# Reading a Binding Site: A Minibinder Against a PqqD Family Protein

Target, a PqqD family protein from a Methanophagales archaeon: MAEVINKKGELAKNQDGTVVLVNEKEQAFQADEPIIAIWQMCDGTRTKEDISTIVIEQTSMTTEDAEKLVSDIIGKLKEVELVT

Starting design, a 94-residue minibinder: SEEEVLKELLKELSKIAEEVASKYNMSYKISADGKNIVIYVYDPEHPGFSEELAELLGEVAKKIAERVEELKKEPKFKKYDVRVLPAFVLNINQ

Here is the predicted structure of the unmutated complex.
Amino acid sequence: MAEVINKKGELAKNQDGTVVLVNEKEQAFQADEPIIAIWQMCDGTRTKEDISTIVIEQTSMTTEDAEKLVSDIIGKLKEVELVT
Amino acid sequence: SEEEVLKELLKELSKIAEEVASKYNMSYKISADGKNIVIYVYDPEHPGFSEELAELLGEVAKKIAERVEELKKEPKFKKYDVRVLPAFVLNINQ
């Protein structure tokens, strides 16, 4: 049974239009746009596989490349406590 | 107007953050959400916390607190809450 992924923390918008992701320990992260996009997809209804499907549908990436990207990004987000 | 007061405050805070961050060859961002203002200081070259980033954070926090105390002698600035926090770079590549 695959677990759904929940984002943790909040998004703060800077005066210059860029964003930071802030976890529940108030640690702030300047993240690449793909990381921000995937973090926002973690809405408590999607597994990693669901997110990979969205990436495949919305880009020209191969399935293999999309699955690796999503897995790597989810891993990083877990490390910094921005997802469960 | 409230918009003009916030603009004036952010300009004052930006001057300090820019001056100190440039001294350390580091960067800053400012966010404002209502009365809550956060200045983020970070090292664009390294993702982790370092002694040099800690020094930047301490110096920016001290100078910002001193300026805010002075500015808050005027009632129009009194409602704002200003914090200084570290930020870290999070990239997908290695």
């Amino acid at each position: 049974m695959a677990e759904v992924i929940n984002k943790k923390g909040e998004l703060a918008k800077n005066q210059d239009g860029t964003v930071v992701l802030v976890n529940e320990k108030e640690q702030a992260f300047q993240a690449d746009e793909p990381i921000i996009a995937i973090w926002q997809m973690c809405d408590g209804t999607r597994t990693k596989e669901d997110i990979s499907t969205i990436v495949i549908e919305q880009t020209s990436m191969t399935t293999e490349d999309a699955e690796k990207l999503v897995s790597d990004i989810i891993g990083k987000l877990k490390e910094v406590e921005l997802v469960t | 107007s409230e918009e003009e007061v916030l603009k004036e405050l952010l300009k004052e805070l930006s001057k300090i953050a820019e001056e100190v961050a440039s001294k350390y060859n580091m960067s800053y961002k400012i966010s404002a959400d209502g009365k809550n203002i956060v200045i983020y200081v970070y090292d664009p070259e390294h993702p982790g916390f370092s002694e040099e980033l800690a020094e930047l954070l301490g110096e920016v926090a001290k100078k910002i607190a001193e300026r805010v105390e002075e500015l808050k002698k005027e009632p129009k600035f009194k409602k704002y809450d200003v914090r200084v926090l570290p930020a870290f770079v999070l990239n997908i590549n290695q």

All structures and binding outcomes here are computed, not measured.

The binder's third strand runs alongside the target strand containing Ala28 and Gln30, joined to it by backbone hydrogen bonds. Binder Leu90 packs on target Phe29, Ala31, Ile35 and Val80. Just beyond, in a loop, binder Ile92 sits among target Pro34, Ile35, Leu69 and Ile73. At the other end, binder Lys29 forms a salt bridge with target Asp16, while binder Leu10 and Ile30 rest on target Gln15. Each design below is compared with the baseline, the best design so far.

## I92K

What happens when Ile92, in the binder's C-terminal loop, becomes lysine?

I92K is predicted to be harmful, and the baseline stays as it was. Isoleucine packs on target Pro34, Ile35, Leu69 and Ile73; lysine keeps only Ile35 and Leu69, although the backbone hydrogen bond to target Asp32 survives. A likely reason is that a charged side chain suits this greasy pocket poorly.

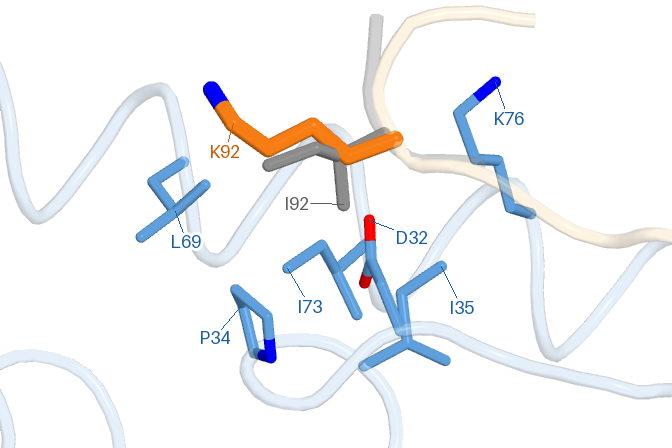
I92K, with the old side chain in gray, the new one in orange and target residues, including Pro34, Ile35, Leu69 and Ile73, in blue. Dashes in these pictures mark polar contacts in a single prediction; the description keeps to bonds found in a majority of the models.

## K29L/L85H

Lys29 on the binder's first strand becomes leucine, and Leu85 on its third strand becomes histidine. How does the pair fare?

K29L/L85H is expected to reduce affinity sharply, so it is not carried forward. In the baseline, Lys29 pairs with target Asp16 and packs on Asn14, while Leu85 makes only slight contact with Glu26. The model finds no reliable placement for the new design. Losing the positive charge opposite Asp16 may contribute, but the two mutations cannot be separated here.

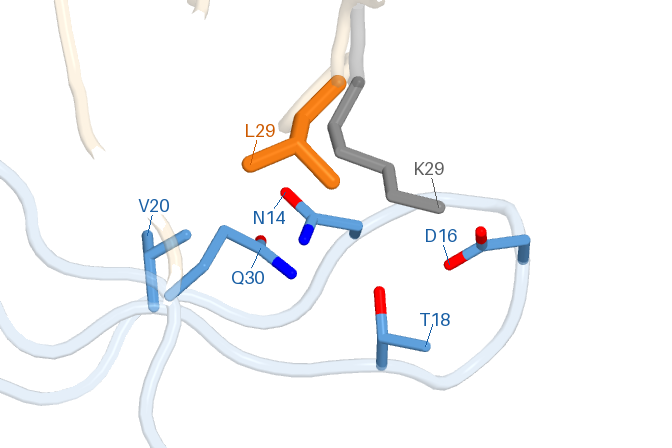
K29L laid onto the earlier design's pose, near target Asn14, Asp16, Thr18, Val20 and Gln30.

## V89I

Val89, on the third strand, becomes isoleucine, one carbon larger. Does the extra bulk matter?

The predicted effect of V89I is neutral, and the baseline is kept. Valine only grazes target Gln30, and isoleucine does the same. Both side chains are greasy and similar in size, which probably explains the small difference.

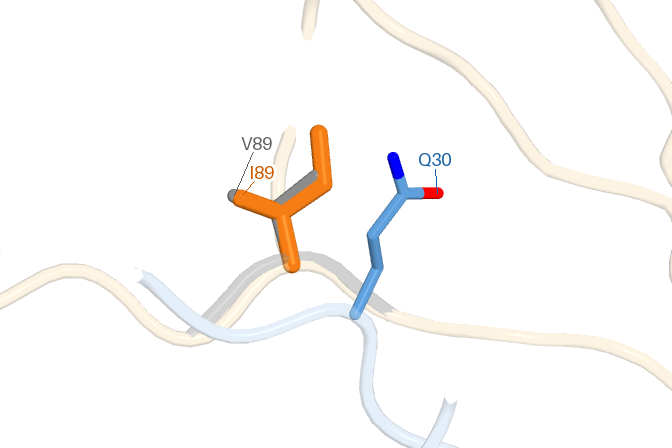
V89I beside target Gln30.

## L10H

Leu10, on the binder's first helix, becomes histidine. What does a polar ring do here?

L10H is predicted to be strongly harmful, and the baseline remains. Histidine still packs on target Gln15, as leucine did, but neighboring binder Ile30 loses its own packing on that residue. This modest change does not account for so large a drop.

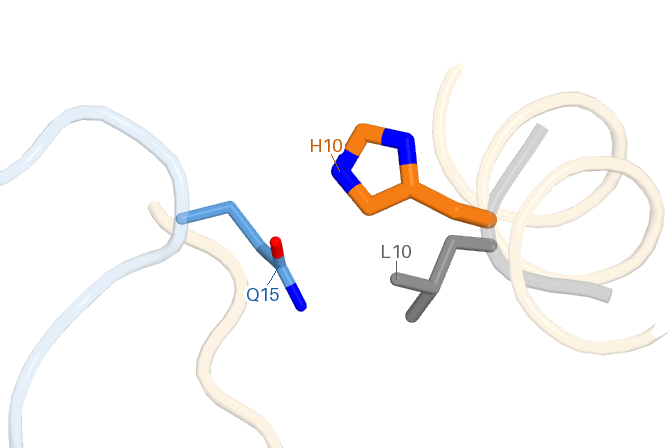
L10H beside target Gln15.

## A87L/V89Q

On the third strand, Ala87 becomes leucine and Val89 becomes glutamine. What do they do together?

With A87L/V89Q, predicted affinity increases, and this design becomes the baseline. Position 87 once packed only on target Ala28; leucine also reaches Phe29, plausibly because it is larger and greasy. Gln89 still just grazes Gln30. Elsewhere, binder Ser31 and Tyr40 gain hydrogen bonds to target Asn14, while Leu10 and Lys29 lose packing. The gain belongs to the pair, not to either mutation alone.

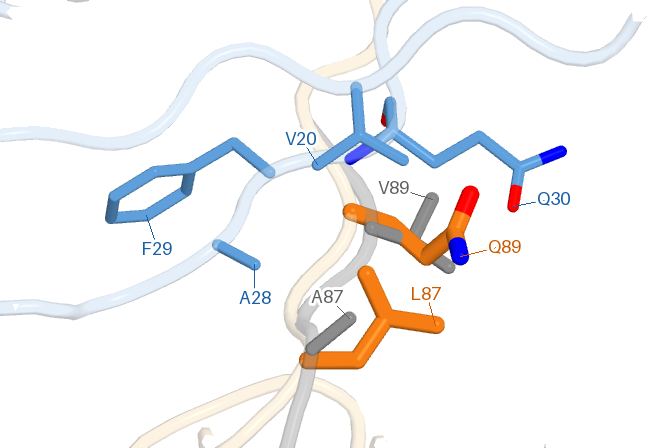
A87L/V89Q near target Val20, Ala28, Phe29 and Gln30.

## L87M/F88G

Now Leu87 becomes methionine and its neighbor Phe88 becomes glycine. What is the net result?

L87M/F88G is predicted to be about as good as the baseline, which does not change. Met87 adds packing on target Val20 and Gln30. Gly88 gives up the phenylalanine's packing on Gln27 and Phe29 but keeps the backbone hydrogen bonds to Ala28 and Gln30. Gains at one position may offset losses at the other, though the pair cannot show this.

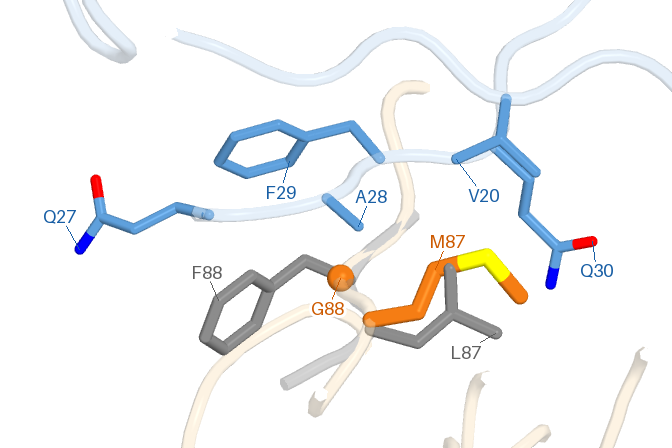
L87M/F88G near target Val20, Gln27, Ala28, Phe29 and Gln30.

## Q89N/L90T

Gln89 becomes asparagine, and Leu90, next along the strand, becomes threonine. How well is this tolerated?

Predicted affinity decreases greatly for Q89N/L90T, so the baseline holds. Leu90 had packed on target Phe29, Ala31, Ile35 and Val80, whereas Gln89 made little contact. The new design has no dependable modeled pose. Threonine is smaller and more polar than leucine, which may suit those greasy neighbors less, but the mutations were made together.

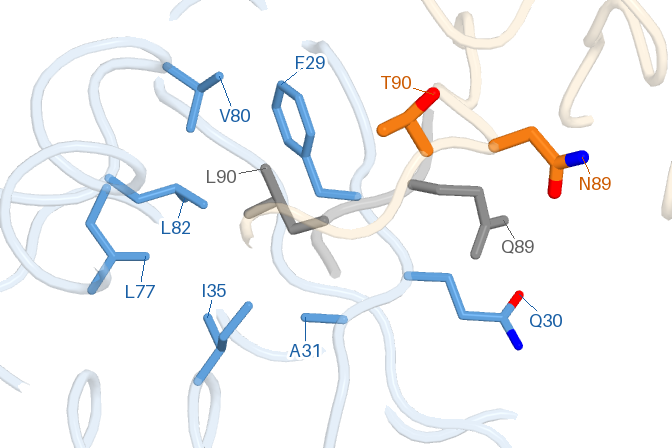
Q89N/L90T laid onto the earlier design's pose, near target Phe29, Ala31, Ile35 and Val80.

## D33V

Asp33, on the first strand, becomes valine. What follows from trading a charge for a small greasy side chain?

D33V is expected to enhance affinity, and it becomes the new baseline. Aspartate had no steady contact with the target; valine packs on target Asn14 and Gln15. Binder Tyr40 also gains packing on Asn14, while Leu87 loses Phe29. An uncharged side chain may simply rest more easily against this surface.

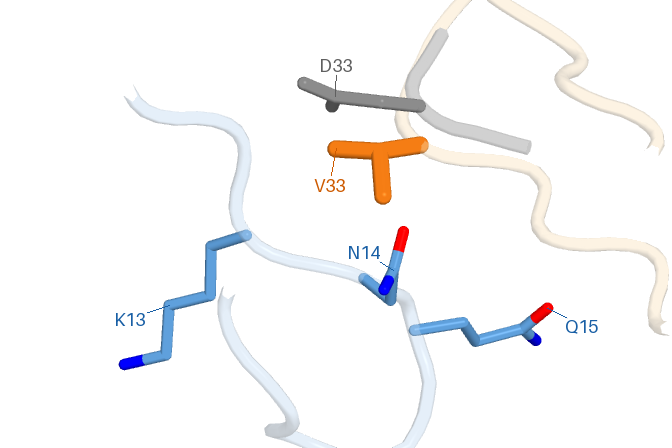
D33V near target Lys13, Asn14 and Gln15.

## K29L/L85A

Lys29 becomes leucine again, this time with Leu85 changed to alanine. What does the model expect?

K29L/L85A is predicted to be severely harmful, leaving the baseline in place. Leu29 packs on target Asn14 but loses the salt bridge with Asp16. Ala85 loses the packing that leucine now has on Val22, Glu26 and Ala28. Lost charge pairing and lost bulk are both plausible causes, and this design does not divide the blame.

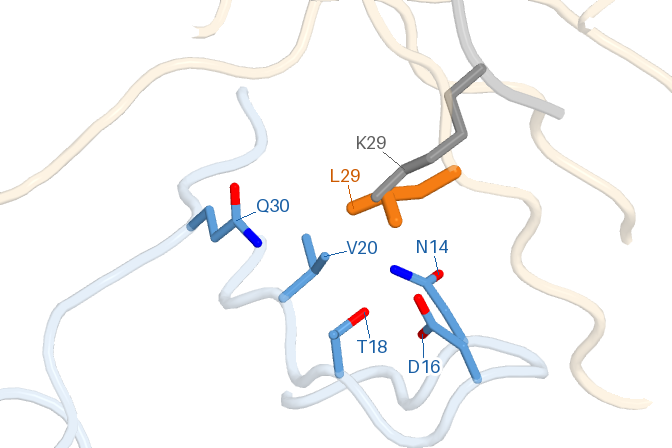
K29L near target Asn14, Asp16, Thr18, Val20 and Gln30.

## L87A/I92A

Leu87 and Ile92 both become alanine. What does trimming the two side chains do?

The predicted effect of L87A/I92A is negative, and the baseline is retained. Ala87 still packs on target Ala28. Ala92 keeps its backbone hydrogen bond to Asp32 and picks up Ile73, but loses packing on Asp32 and Leu69. The smaller side chain at 92 probably fills the pocket less well, though the cost is shared between two mutations.

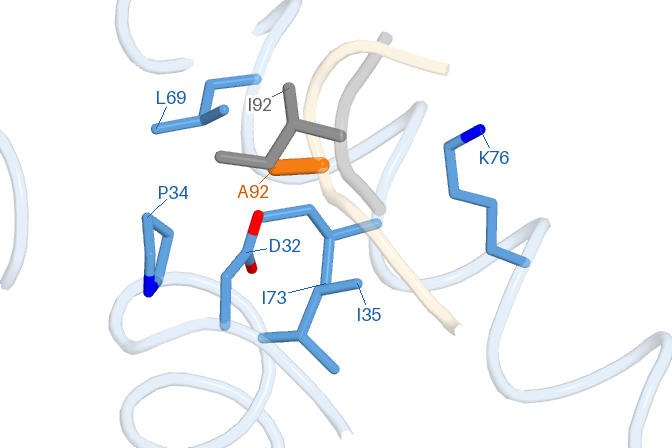
I92A near target Asp32, Pro34, Ile35, Leu69, Ile73 and Lys76.

## L85A

Here Leu85 alone becomes alanine. What does this position contribute by itself?

L85A is expected to reduce affinity, so the baseline stands. Leucine packs on target Val22, Glu26 and Ala28; alanine makes no steady contact, most likely because it is too short. Binder Ser31 also loses its hydrogen bonds to Asn14 and the backbone of Gln15, while Leu10 and Lys29 gain some packing.

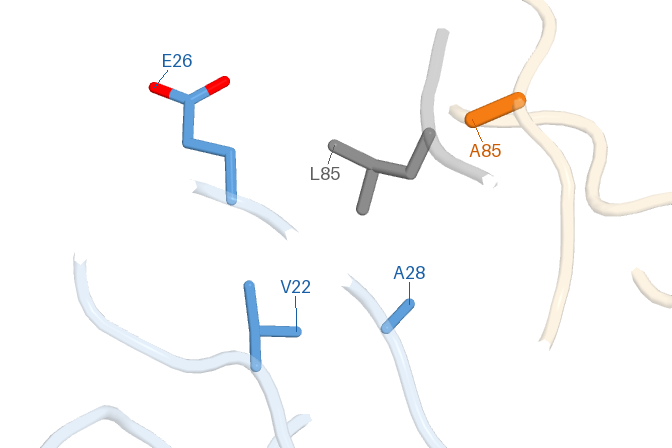
L85A near target Val22, Glu26 and Ala28.

## A32N/Y40I

Ala32 on the first strand becomes asparagine, and Tyr40 on the second becomes isoleucine. How do they fare as a pair?

A32N/Y40I is predicted to be harmful, and the baseline is unchanged. Ile40 still packs on target Val20 and Ala28, but it loses both the hydrogen bond to Asn14 and the packing there, as its side chain cannot hydrogen bond. Asn32 loses a light touch on Gln15, and binder Val33 lets go of Asn14 and Gln15. The share due to each mutation is unknown.

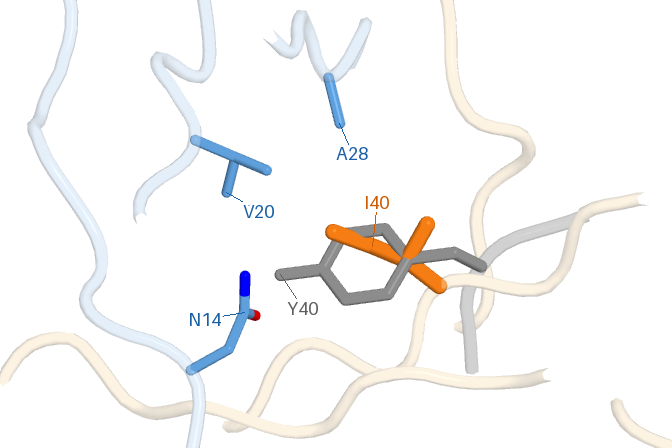
Y40I near target Asn14, Val20 and Ala28.

## N25G

Asn25, in a binder loop, becomes glycine. Does a position away from the target matter?

N25G is predicted to be harmless, with no real change, and the baseline stays. Neither residue has steady contact with the target, which fits the result. Binder Asn91 does lose a hydrogen bond to target Asp32, at no clear predicted cost.

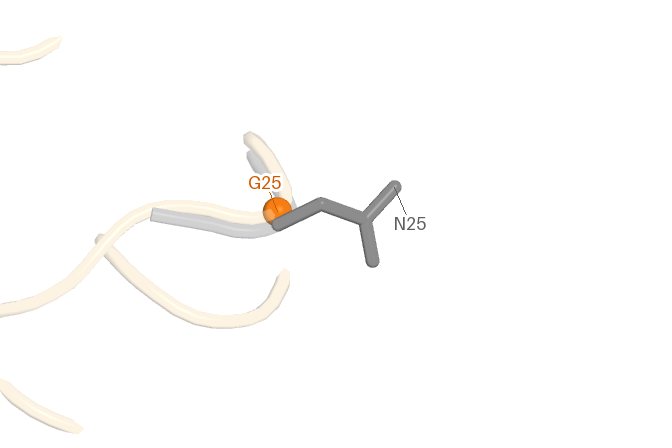
N25G, with no target residue close enough to be drawn.

## F88Q

Phe88, on the third strand, becomes glutamine. Can a polar side chain stand in for an aromatic one?

Predicted affinity drops steeply with F88Q, and the design is set aside. Glutamine still packs on target Phe29 and keeps the backbone hydrogen bonds to Ala28 and Gln30, losing only Gln27. Binder Ser31 also loses its hydrogen bonds. Since glycine was tolerated here alongside L87M, a missing aromatic ring is not a sufficient explanation, and the contacts do not supply one.

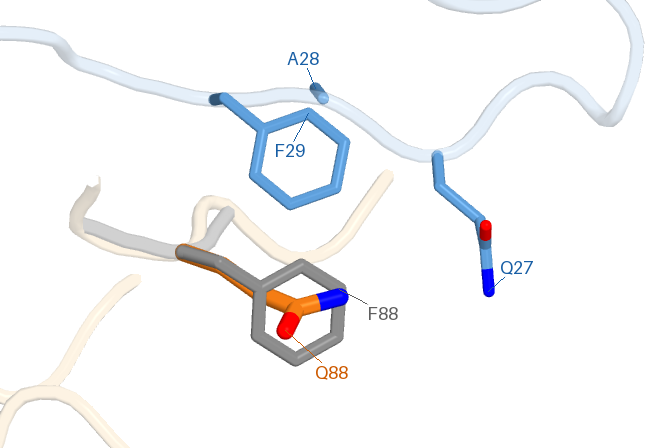
F88Q near target Gln27, Ala28 and Phe29.

## V38T

Val38, on the second strand, becomes threonine, similar in size but more polar. What comes of it?

V38T is predicted to be helpful, and it is the baseline from here on. Neither side chain steadily touches the target. Elsewhere, binder Phe49 gains packing on target Phe29 and Val80, while Pro86 and Phe88 lose Gln27. How a mutation at 38 leads to these shifts is not clear from the contacts.

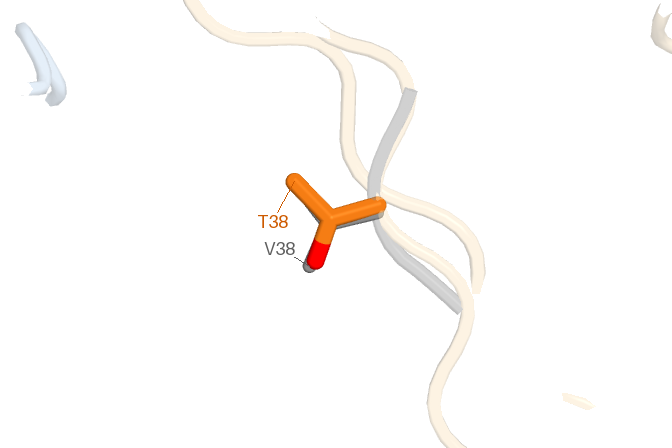
V38T, with no target residue close enough to be drawn.

## P86K

Pro86, on the third strand, becomes lysine. Does a long, charged side chain add anything?

P86K is expected to leave affinity about where it was, so the baseline is not replaced. Lysine's side chain hydrogen bonds to the backbone of target Lys25 and packs on Gln27, and the strand gains a backbone hydrogen bond with Glu26. More contacts do not bring a better prediction here.

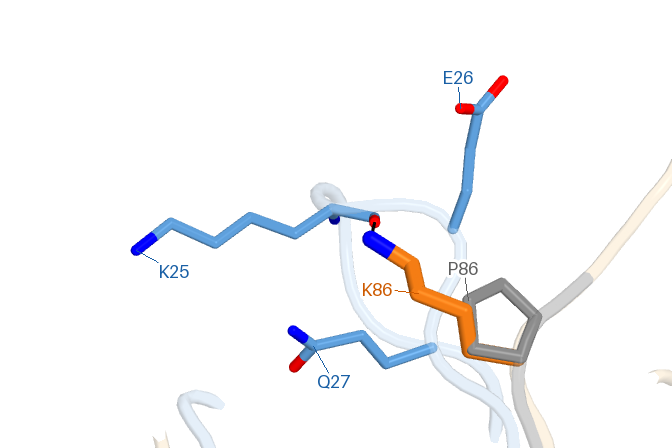
P86K near target Lys25, Glu26 and Gln27.

## The Best Design

The best design carries A87L, V89Q, D33V and V38T, and is predicted to bind far better than the start.

Final design: SEEEVLKELLKELSKIAEEVASKYNMSYKISAVGKNITIYVYDPEHPGFSEELAELLGEVAKKIAERVEELKKEPKFKKYDVRVLPLFQLNINQ

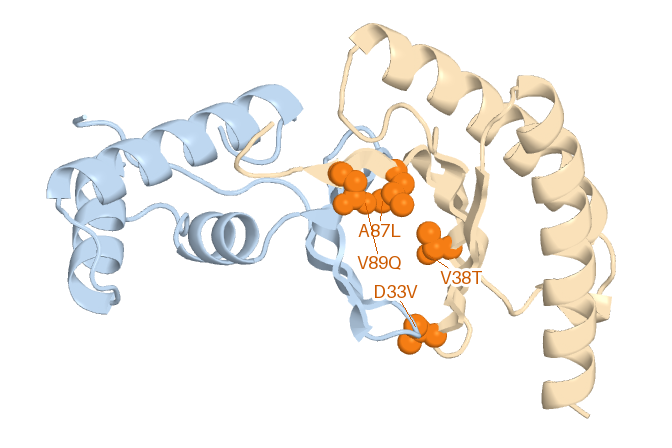
The whole final complex, with the target in pale blue, the binder in pale orange and the side chains that differ from the start as orange spheres.

## What This Target Wants

The predictions favor a binder strand paired with target Ala28 and Gln30, with greasy side chains along it. Leucine at 85 has the clearest support, since alanine alone is predicted to cost affinity. Leucine at 90 has the broadest packing, but its replacement was tested only alongside Q89N. At 92, a sizeable greasy residue looks best: lysine alone is predicted to be harmful, and so is alanine in a pair. Position 88 is less settled, as glutamine fares badly while glycine passes with L87M.

Near target Asn14 and Gln15, valine at 33 is favored over aspartate, and tyrosine at 40 offers both packing and a hydrogen bond, though its loss was tested only in a pair. Lysine at 29 seems worth keeping opposite Asp16: both designs with leucine there fare very badly, and much worse than L85A alone, though K29L was never tried by itself.

The main things to avoid are charge in the pocket around position 92, a shortened side chain at 85, and the assumption that more contacts mean a better predicted affinity.